The target is [ribosomal protein S18]-alanine N-acetyltransferase from Paracoccaceae.

Target sequence: MMQPGVHVSAVPGCFAMGRLVLDELEILTVACAVEAQRRGLARQVMLSLFEPSAVLGARSVFLEVAADNVPALGLYKSLEFEQVGRRSGYYQRRDGTKCDALILRKSLT

Starting minibinder: SNELDANFDYIHFRLGGMSKEKQKEKIREIFRGMLKKIKNSKDEAEKKAFQKAFSLFIEELKDEIEEGGISKEEFDKVYDEAVEELQ

The predicted pose of the binder on its target:
Amino acid sequence: MMQPGVHVSAVPGCFAMGRLVLDELEILTVACAVEAQRRGLARQVMLSLFEPSAVLGARSVFLEVAADNVPALGLYKSLEFEQVGRRSGYYQRRDGTKCDALILRKSLT
Amino acid sequence: SNELDANFDYIHFRLGGMSKEKQKEKIREIFRGMLKKIKNSKDEAEKKAFQKAFSLFIEELKDEIEEGGISKEEFDKVYDEAVEELQ
């Protein structure tokens, strides 16, 4: 069973990390090689984090993602995450530009 | 060359907006989780695949760190400390 702290779901070429705190699972990152992506493995590793977390009492999943991270936004839309917030200029880049963070959430109930 | 460096998608770990101390703690949590997964893996082929994937992720994470203000030396120290904790 999952315990507090960071948990990893992984298959060759793809993994996701989440942190379970109280009734929320925060997705810290997901990384997937392009060939594993074509086989649906990014969704698989994400779902493998969701199910045990729901058994432990998680009611929602949330994450913060840069508004310009098009691949991740596509994955999260396919997993039925919804945008619930935006932090303007949250990330500052070395070239002086800024990027918003989108706050996404999915119900597990 | 290493195809995984060019072919990873969905990486969205960001350190901006956190204090340096909070960034280090978050990085430490990630290292601990990764190292536990490797240590607890019972299939040697799977363990090697995890080690390779995590090694590549760590290199991607190093590239993101300078935006957050943590030096590569500080990053390596946090990793080494996490390794020692699991021995």
């Amino acid at each position: 069973m999952m315990q507090p702290g960071v948990h990893v779901s992984a298959v060759p070429g793809c993994f996701a990390m989440g942190r379970l705190v109280l009734d929320e699972l925060e997705i810290l990152t997901v990384a997937c090689a392009v060939e594993a992506q074509r086989r649906g493995l990014a969704r698989q590793v994400m779902l493998s984090l969701f199910e045990p977390s729901a058994v432990l009492g998680a009611r929602s999943v949330f994450l913060e993602v840069a508004a310009d991270n098009v691949p991740a936004l596509g994955l999260y839309k396919s997993l039925e995450f919804e945008q619930v917030g935006r932090r303007s200029g949250y990330y500052q880049r070395r070239d002086g530009t800024k990027c918003d963070a989108l706050i996404l959430r999915k119900s597990l109930t | 060359s290493n195809e995984l460096d060019a072919n990873f998608d969905y990486i969205h770990f960001r350190l901006g907006g956190m204090s340096k101390e909070k960034q280090k703690e978050k990085i430490r949590e990630i290292f601990r989780g990764m190292l536990k997964k490797i240590k607890n893996s019972k299939d040697e082929a799977e363990k090697k695949a995890f080690q390779k994937a995590f090694s590549l992720f760590i290199e991607e994470l190093k590239d993101e760190i300078e935006e957050g203000g943590i030096s590569k030396e500080e990053f390596d120290k946090v990793y080494d400390e996490a390794v020692e904790e699991l021995q």

All structures and binding outcomes described here are computed predictions, not measurements.

## Variant 1: H12M and A53D

The binder is changed by H12M and A53D, and predicted binding improves. In helix 1, Met12 gives up histidine's hydrogen bonds to the target's Tyr76 and Glu64 backbone and rests against Thr29 and Val30. In helix 3, Asp53 trades alanine's contact with target Phe15 for a hydrogen bond to the Gly13 backbone. Either change could be responsible, and both enter the working design.

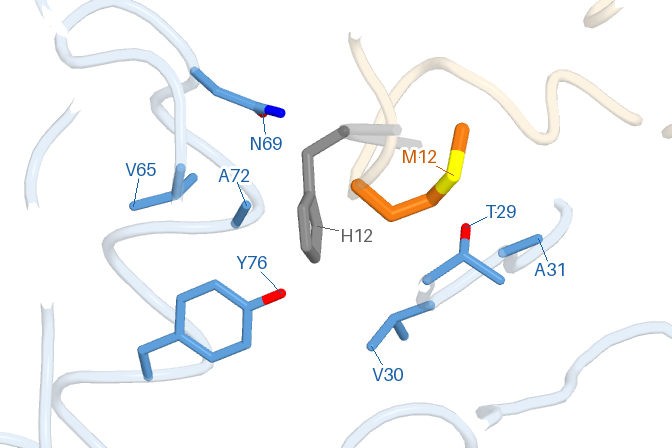
H12M, with the old side chain gray, the new one orange, and target residues including Thr29, Val30 and Tyr76 blue. Only one of the repeated predictions is pictured each time, with dashes for its possible hydrogen bonds; the text follows the consensus of the predictions, so the two can differ.

## Variant 2: I30E and D53S

Applied to the working design, I30E with D53S strongly disfavors predicted binding. The binder can no longer be placed reliably. Its Ile30 lay against target Met17, where a carboxylate is probably unwelcome, although replacing Asp53 may also contribute.

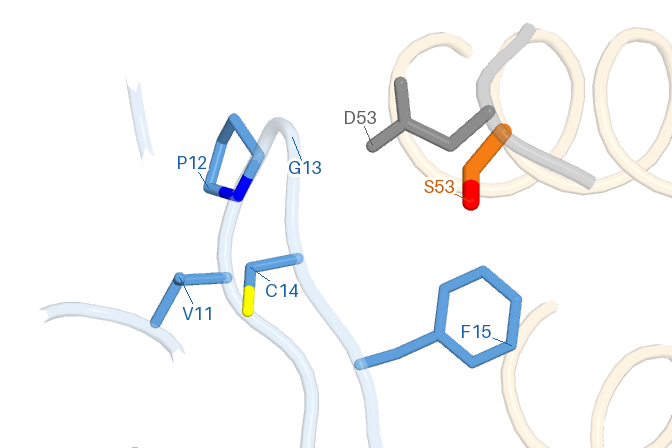
D53S, overlaid on the earlier pose, beside target Gly13 and Phe15.

## Variant 3: A6H and D53N

A6H and D53N give a worse predicted binder. His6 gains a hydrogen bond to target Glu35, where alanine had no stable partner, but Asn53 loses the bond to target Gly13 and only grazes that loop. The loss plausibly outweighs the gain.

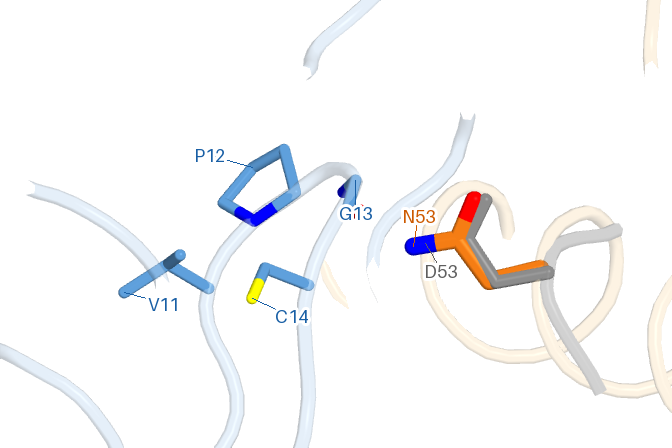
D53N beside target Val11, Pro12, Gly13 and Cys14.

## Variant 4: I11F and F57L

Together, I11F and F57L are predicted to be detrimental to binding. Phe11 sits against target Val30 and Ala31, where isoleucine made little contact. Leu57 keeps target Phe15 but loses Thr29 and Ala31, suggesting that an aromatic ring spans this strand surface better.

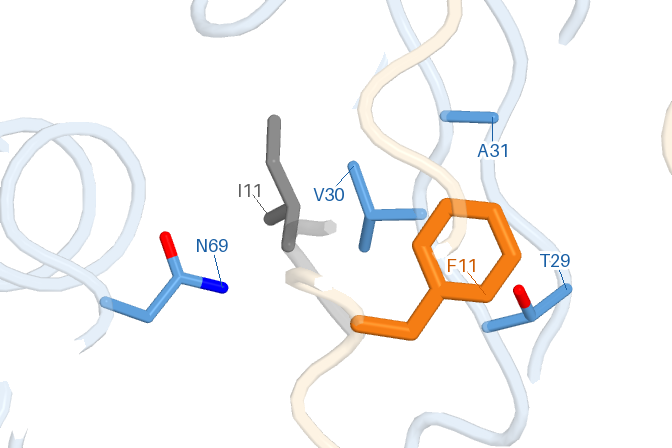
I11F near target Val30 and Ala31, with the old binder overlaid on the new pose.

## Variant 5: F13G, I30M and E67F

The changes are F13G, I30M and E67F, and what follows is enhanced predicted binding. Gly13 gives up the ring that touched target Thr29, while Met30 preserves contact with target Met17. Phe67 sacrifices a salt bridge to target Arg94 but lies along Gln92, Arg93 and Arg94, whose long side chains can support a ring.

The binder also shifts, and its Arg14 leaves the like-charged target Arg93 to pair with Glu64. No single change can be credited, and all three are carried forward.

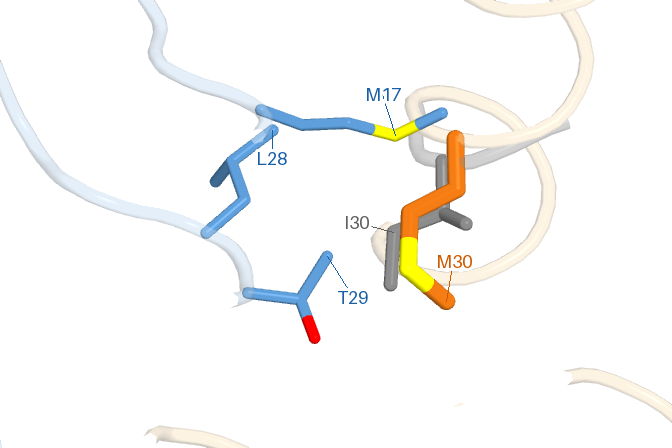
I30M beside target Met17, Leu28 and Thr29.

## Variant 6: D9H

Applied to the working design, D9H is binding-neutral in the prediction. Asp9 and His9 both merely brush the target around Asn69, so there appears to be little to gain or lose in this pose. Asp9 stays.

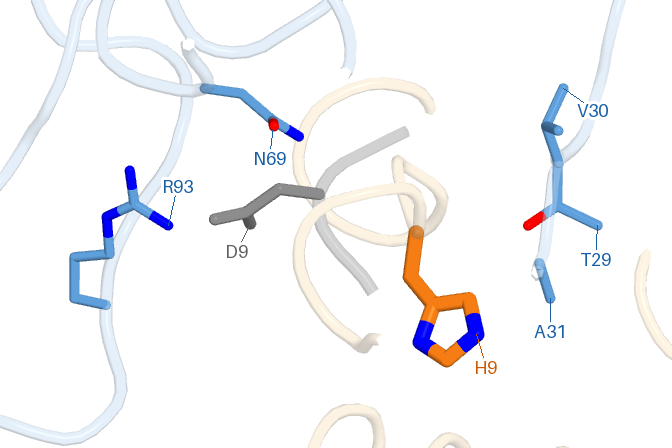
D9H near target Thr29, Val30 and Asn69.

## Variant 7: E3D, N7L and I11V

E3D, N7L and I11V bring no appreciable change in predicted binding. Leu7 nestles against target Cys32, Gln37, Pro71 and Ala72, engaging more than asparagine did, but the shorter Val11 loses target Leu28 and Thr29. Binder position 3 remains peripheral. The effects may cancel, and none of the changes is kept.

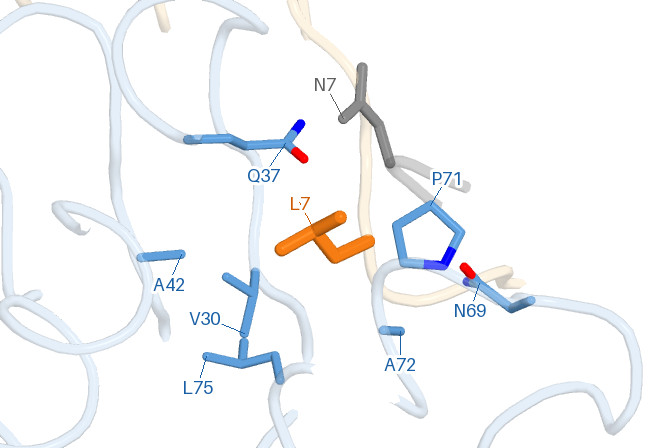
N7L near target Gln37, Pro71 and Ala72, with the old binder overlaid on the new pose.

## Variant 8: Y10F and F67I

Y10F with F67I is predicted to be neutral for binding. Tyr10 only skimmed target Val65, whereas Phe10 settles against Leu28, Leu63, Glu64 and Val65. The smaller Ile67 loses target Arg93, perhaps offsetting that gain. The working design stands.

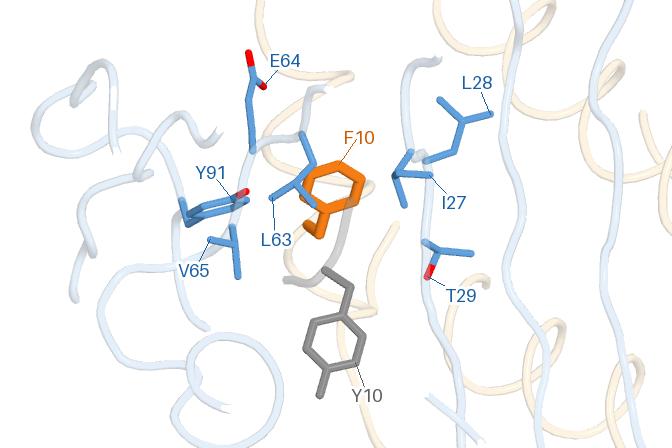
Y10F near target Leu28, Glu64 and Val65, with the old binder overlaid on the new pose.

## Variant 9: Y10W and M34Q

The binder receives Y10W and M34Q, and predicted binding is severely impaired. No dependable pose emerges to explain why. Tryptophan may be too bulky near target Val65, or polar glutamine may be a poor substitute for the binder's Met34 against target Met17.

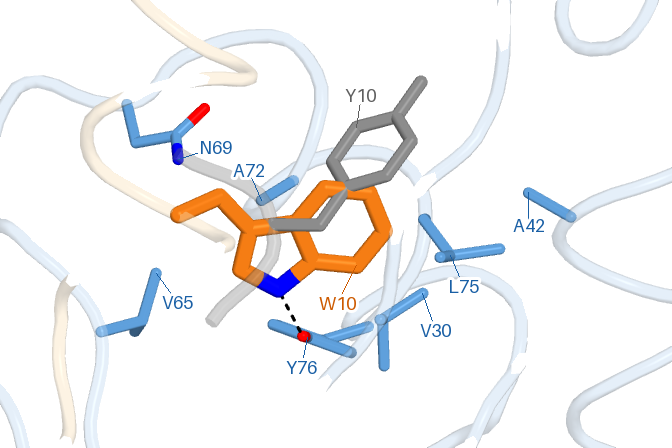
Y10W with target Val65, Asn69 and Tyr76.

## Variant 10: G13N, M34I and F67M

In the working design, G13N, M34I and F67M disfavor predicted binding. Asn13 reaches target Tyr91, Ile34 retains target Met17, and Met67 loses target Gln92. Losses elsewhere may matter more: the binder's Arg14 no longer pairs with target Glu64, Phe54 leaves target Phe15, and Asp63 loses its backbone hydrogen bond to target Arg94.

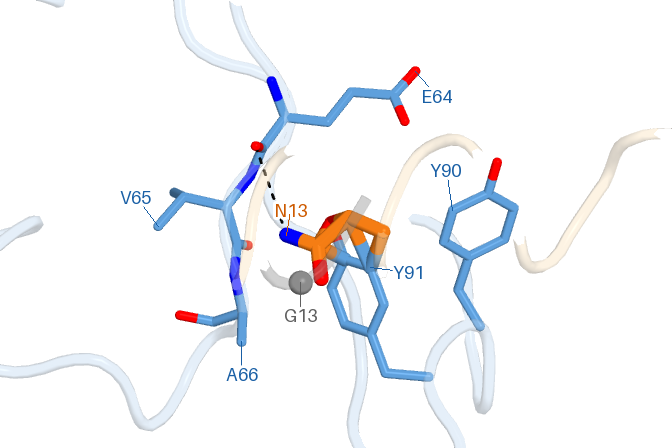
G13N near target Glu64, Tyr90 and Tyr91.

## Variant 11: F67M

F67M alone yields essentially no change in predicted binding. Methionine keeps target Arg94 but releases Gln92 and Arg93, while a new backbone hydrogen bond between binder Gly17 and target Tyr90 may compensate. The previous decline therefore probably involves G13N or M34I. Phe67 stays.

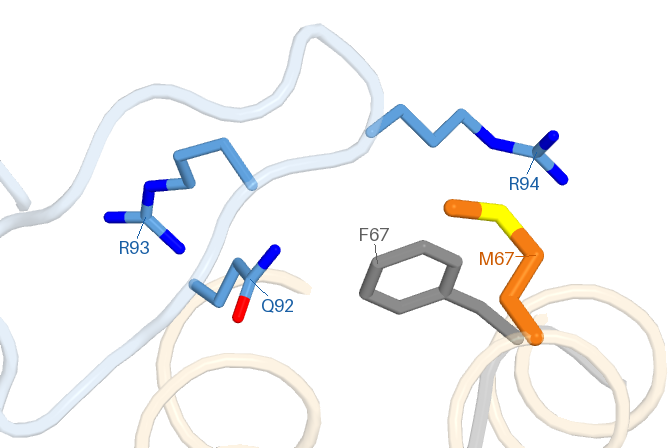
F67M beside target Gln92, Arg93 and Arg94.

## Variant 12: Y10N, M30I and F57Q

Y10N, M30I and F57Q are predicted to be highly detrimental to binding, leaving the binder's placement uncertain. Isoleucine at position 30 met target Met17 in earlier designs, so suspicion falls on the lost rings, especially Phe57, which covered target Phe15 and Thr29.

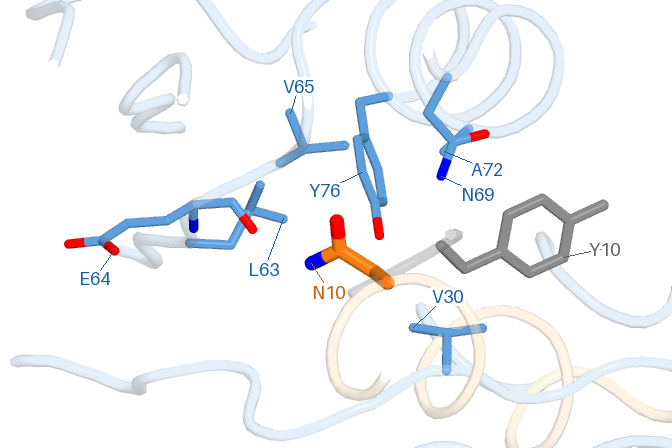
Y10N, overlaid on the earlier pose, near target Leu63, Glu64 and Val65.

## Variant 13: D53L

The binder is changed by D53L, and predicted binding is enhanced. Aspartate touched target Phe15 and hydrogen-bonded to the Gly13 backbone. Leucine forgoes that bond and fits against target Gly13, Cys14 and Phe15, probably covering the patch without the cost of stripping water from a charge.

Farther away, the binder's Glu3 and Asp5 gain hydrogen bonds to target Val34 and Gln37, respectively, although Phe67 loses target Gln92. Leu53 joins the working design.

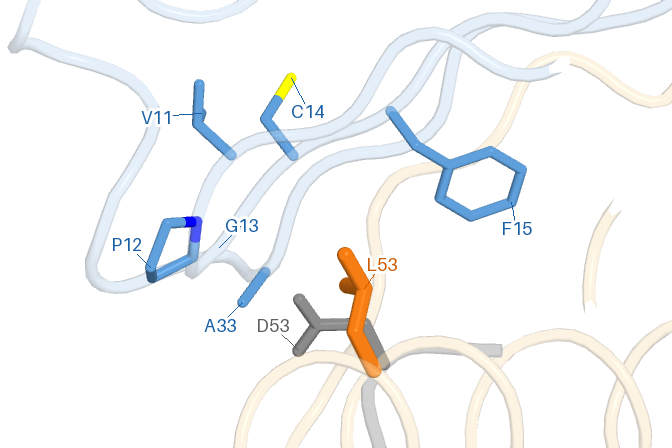
D53L beside target Gly13, Cys14 and Phe15.

## Variant 14: N7R and D9L

Applied to this design, N7R with D9L strongly disfavors predicted binding. In the Leu53 model, both original residues are well engaged: Asn7 hydrogen-bonds to target Thr29, Val30 and Tyr76, and Asp9 to target Asn69 and the Ala66 backbone.

Arg7 makes only glancing contacts. Leu9 touches target Ala66 and forms a backbone bond to Tyr91, but its side chain cannot accept hydrogen bonds. The binder shifts and loses backbone pairing with target Cys32 and Val34, suggesting that its short strand has loosened.

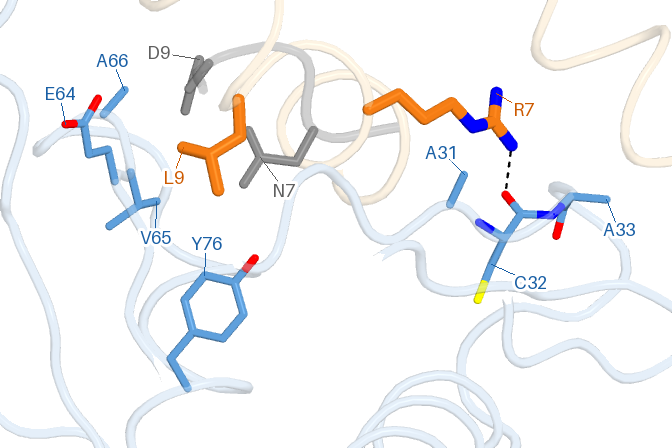
D9L and N7R near target Cys32, Ala66 and Tyr76.

## Variant 15: D9L

D9L alone gives a far worse predicted binder. Leucine loses aspartate's hydrogen bonds and its packing against target Val65, Ala66 and Tyr91, and scarcely reaches Asn69. This change could thus account for the previous result, leaving the effect of N7R unknown. Since histidine was tolerated, albeit in an earlier design, position 9 may need hydrogen-bonding ability more than charge.

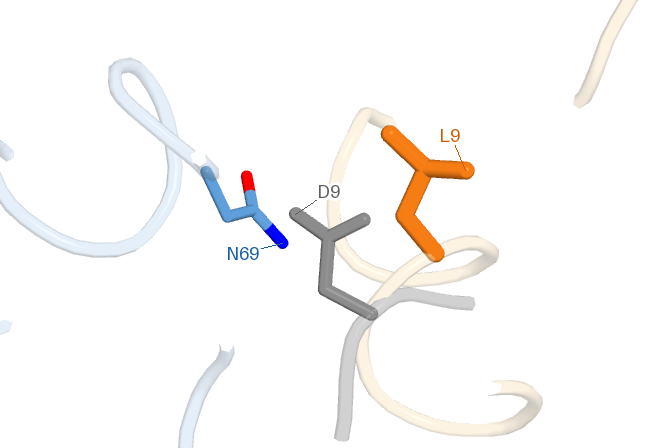
D9L near target Asn69, with the old binder overlaid on the new pose.

## Variant 16: K26R, K37Y and F57Y

K26R, K37Y and F57Y together are predicted to be detrimental to binding. Arg26 exchanges lysine's proximity to the like-charged target Arg19 for a salt bridge with target Glu26. Tyr57 adds a hydrogen bond to target Thr29, while Tyr37 keeps target Val8 but loses Ala10. The binder adopts a different pose, and these largely attractive contacts do not explain the decline.

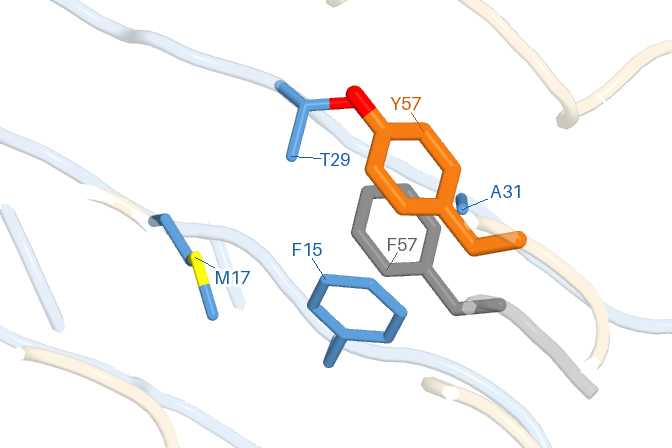
F57Y beside target Phe15, Thr29 and Ala31.

## The final design

The best design is variant 13, which carries H12M, F13G, I30M, A53L and E67F relative to the start. It is predicted to bind far better than the starting design, and its interface is modelled with confidence.

Final sequence: SNELDANFDYIMGRLGGMSKEKQKEKIREMFRGMLKKIKNSKDEAEKKAFQKLFSLFIEELKDEIEFGGISKEEFDKVYDEAVEELQ

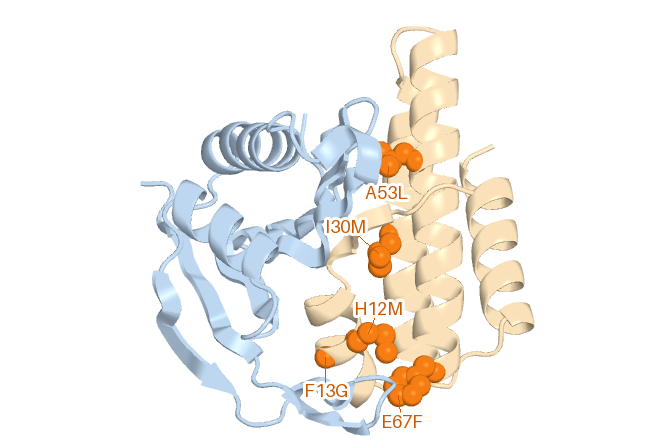
The final complex, with the target pale blue, the binder pale orange, and side chains that differ from the start as orange spheres.

The predictions favor nonpolar side chains over the target's surface from Val8 to Met17. The binder's Met30 and Met34 meet target Met17, Phe50 covers target Ala10 to Pro12, and Leu53, Phe54 and Phe57 gather around target Phe15. Leucine over aspartate at position 53 is the only improvement traced to a single change.

Beside this patch, they favor polar anchoring. The binder's Glu3, Asp5 and Asn7 pair backbones with target Val34, Cys32 and Val30, and Asp9 hydrogen-bonds to target Ala66 and Asn69. Binder Arg14 and Glu29 form salt bridges with target Glu64 and Arg19, while position 67 accepts phenylalanine or methionine against target Arg94.

The clearest change to avoid is leucine at binder position 9. Polar replacements at positions 30, 34 and 57 also look unfavorable, though each was tried only alongside other changes.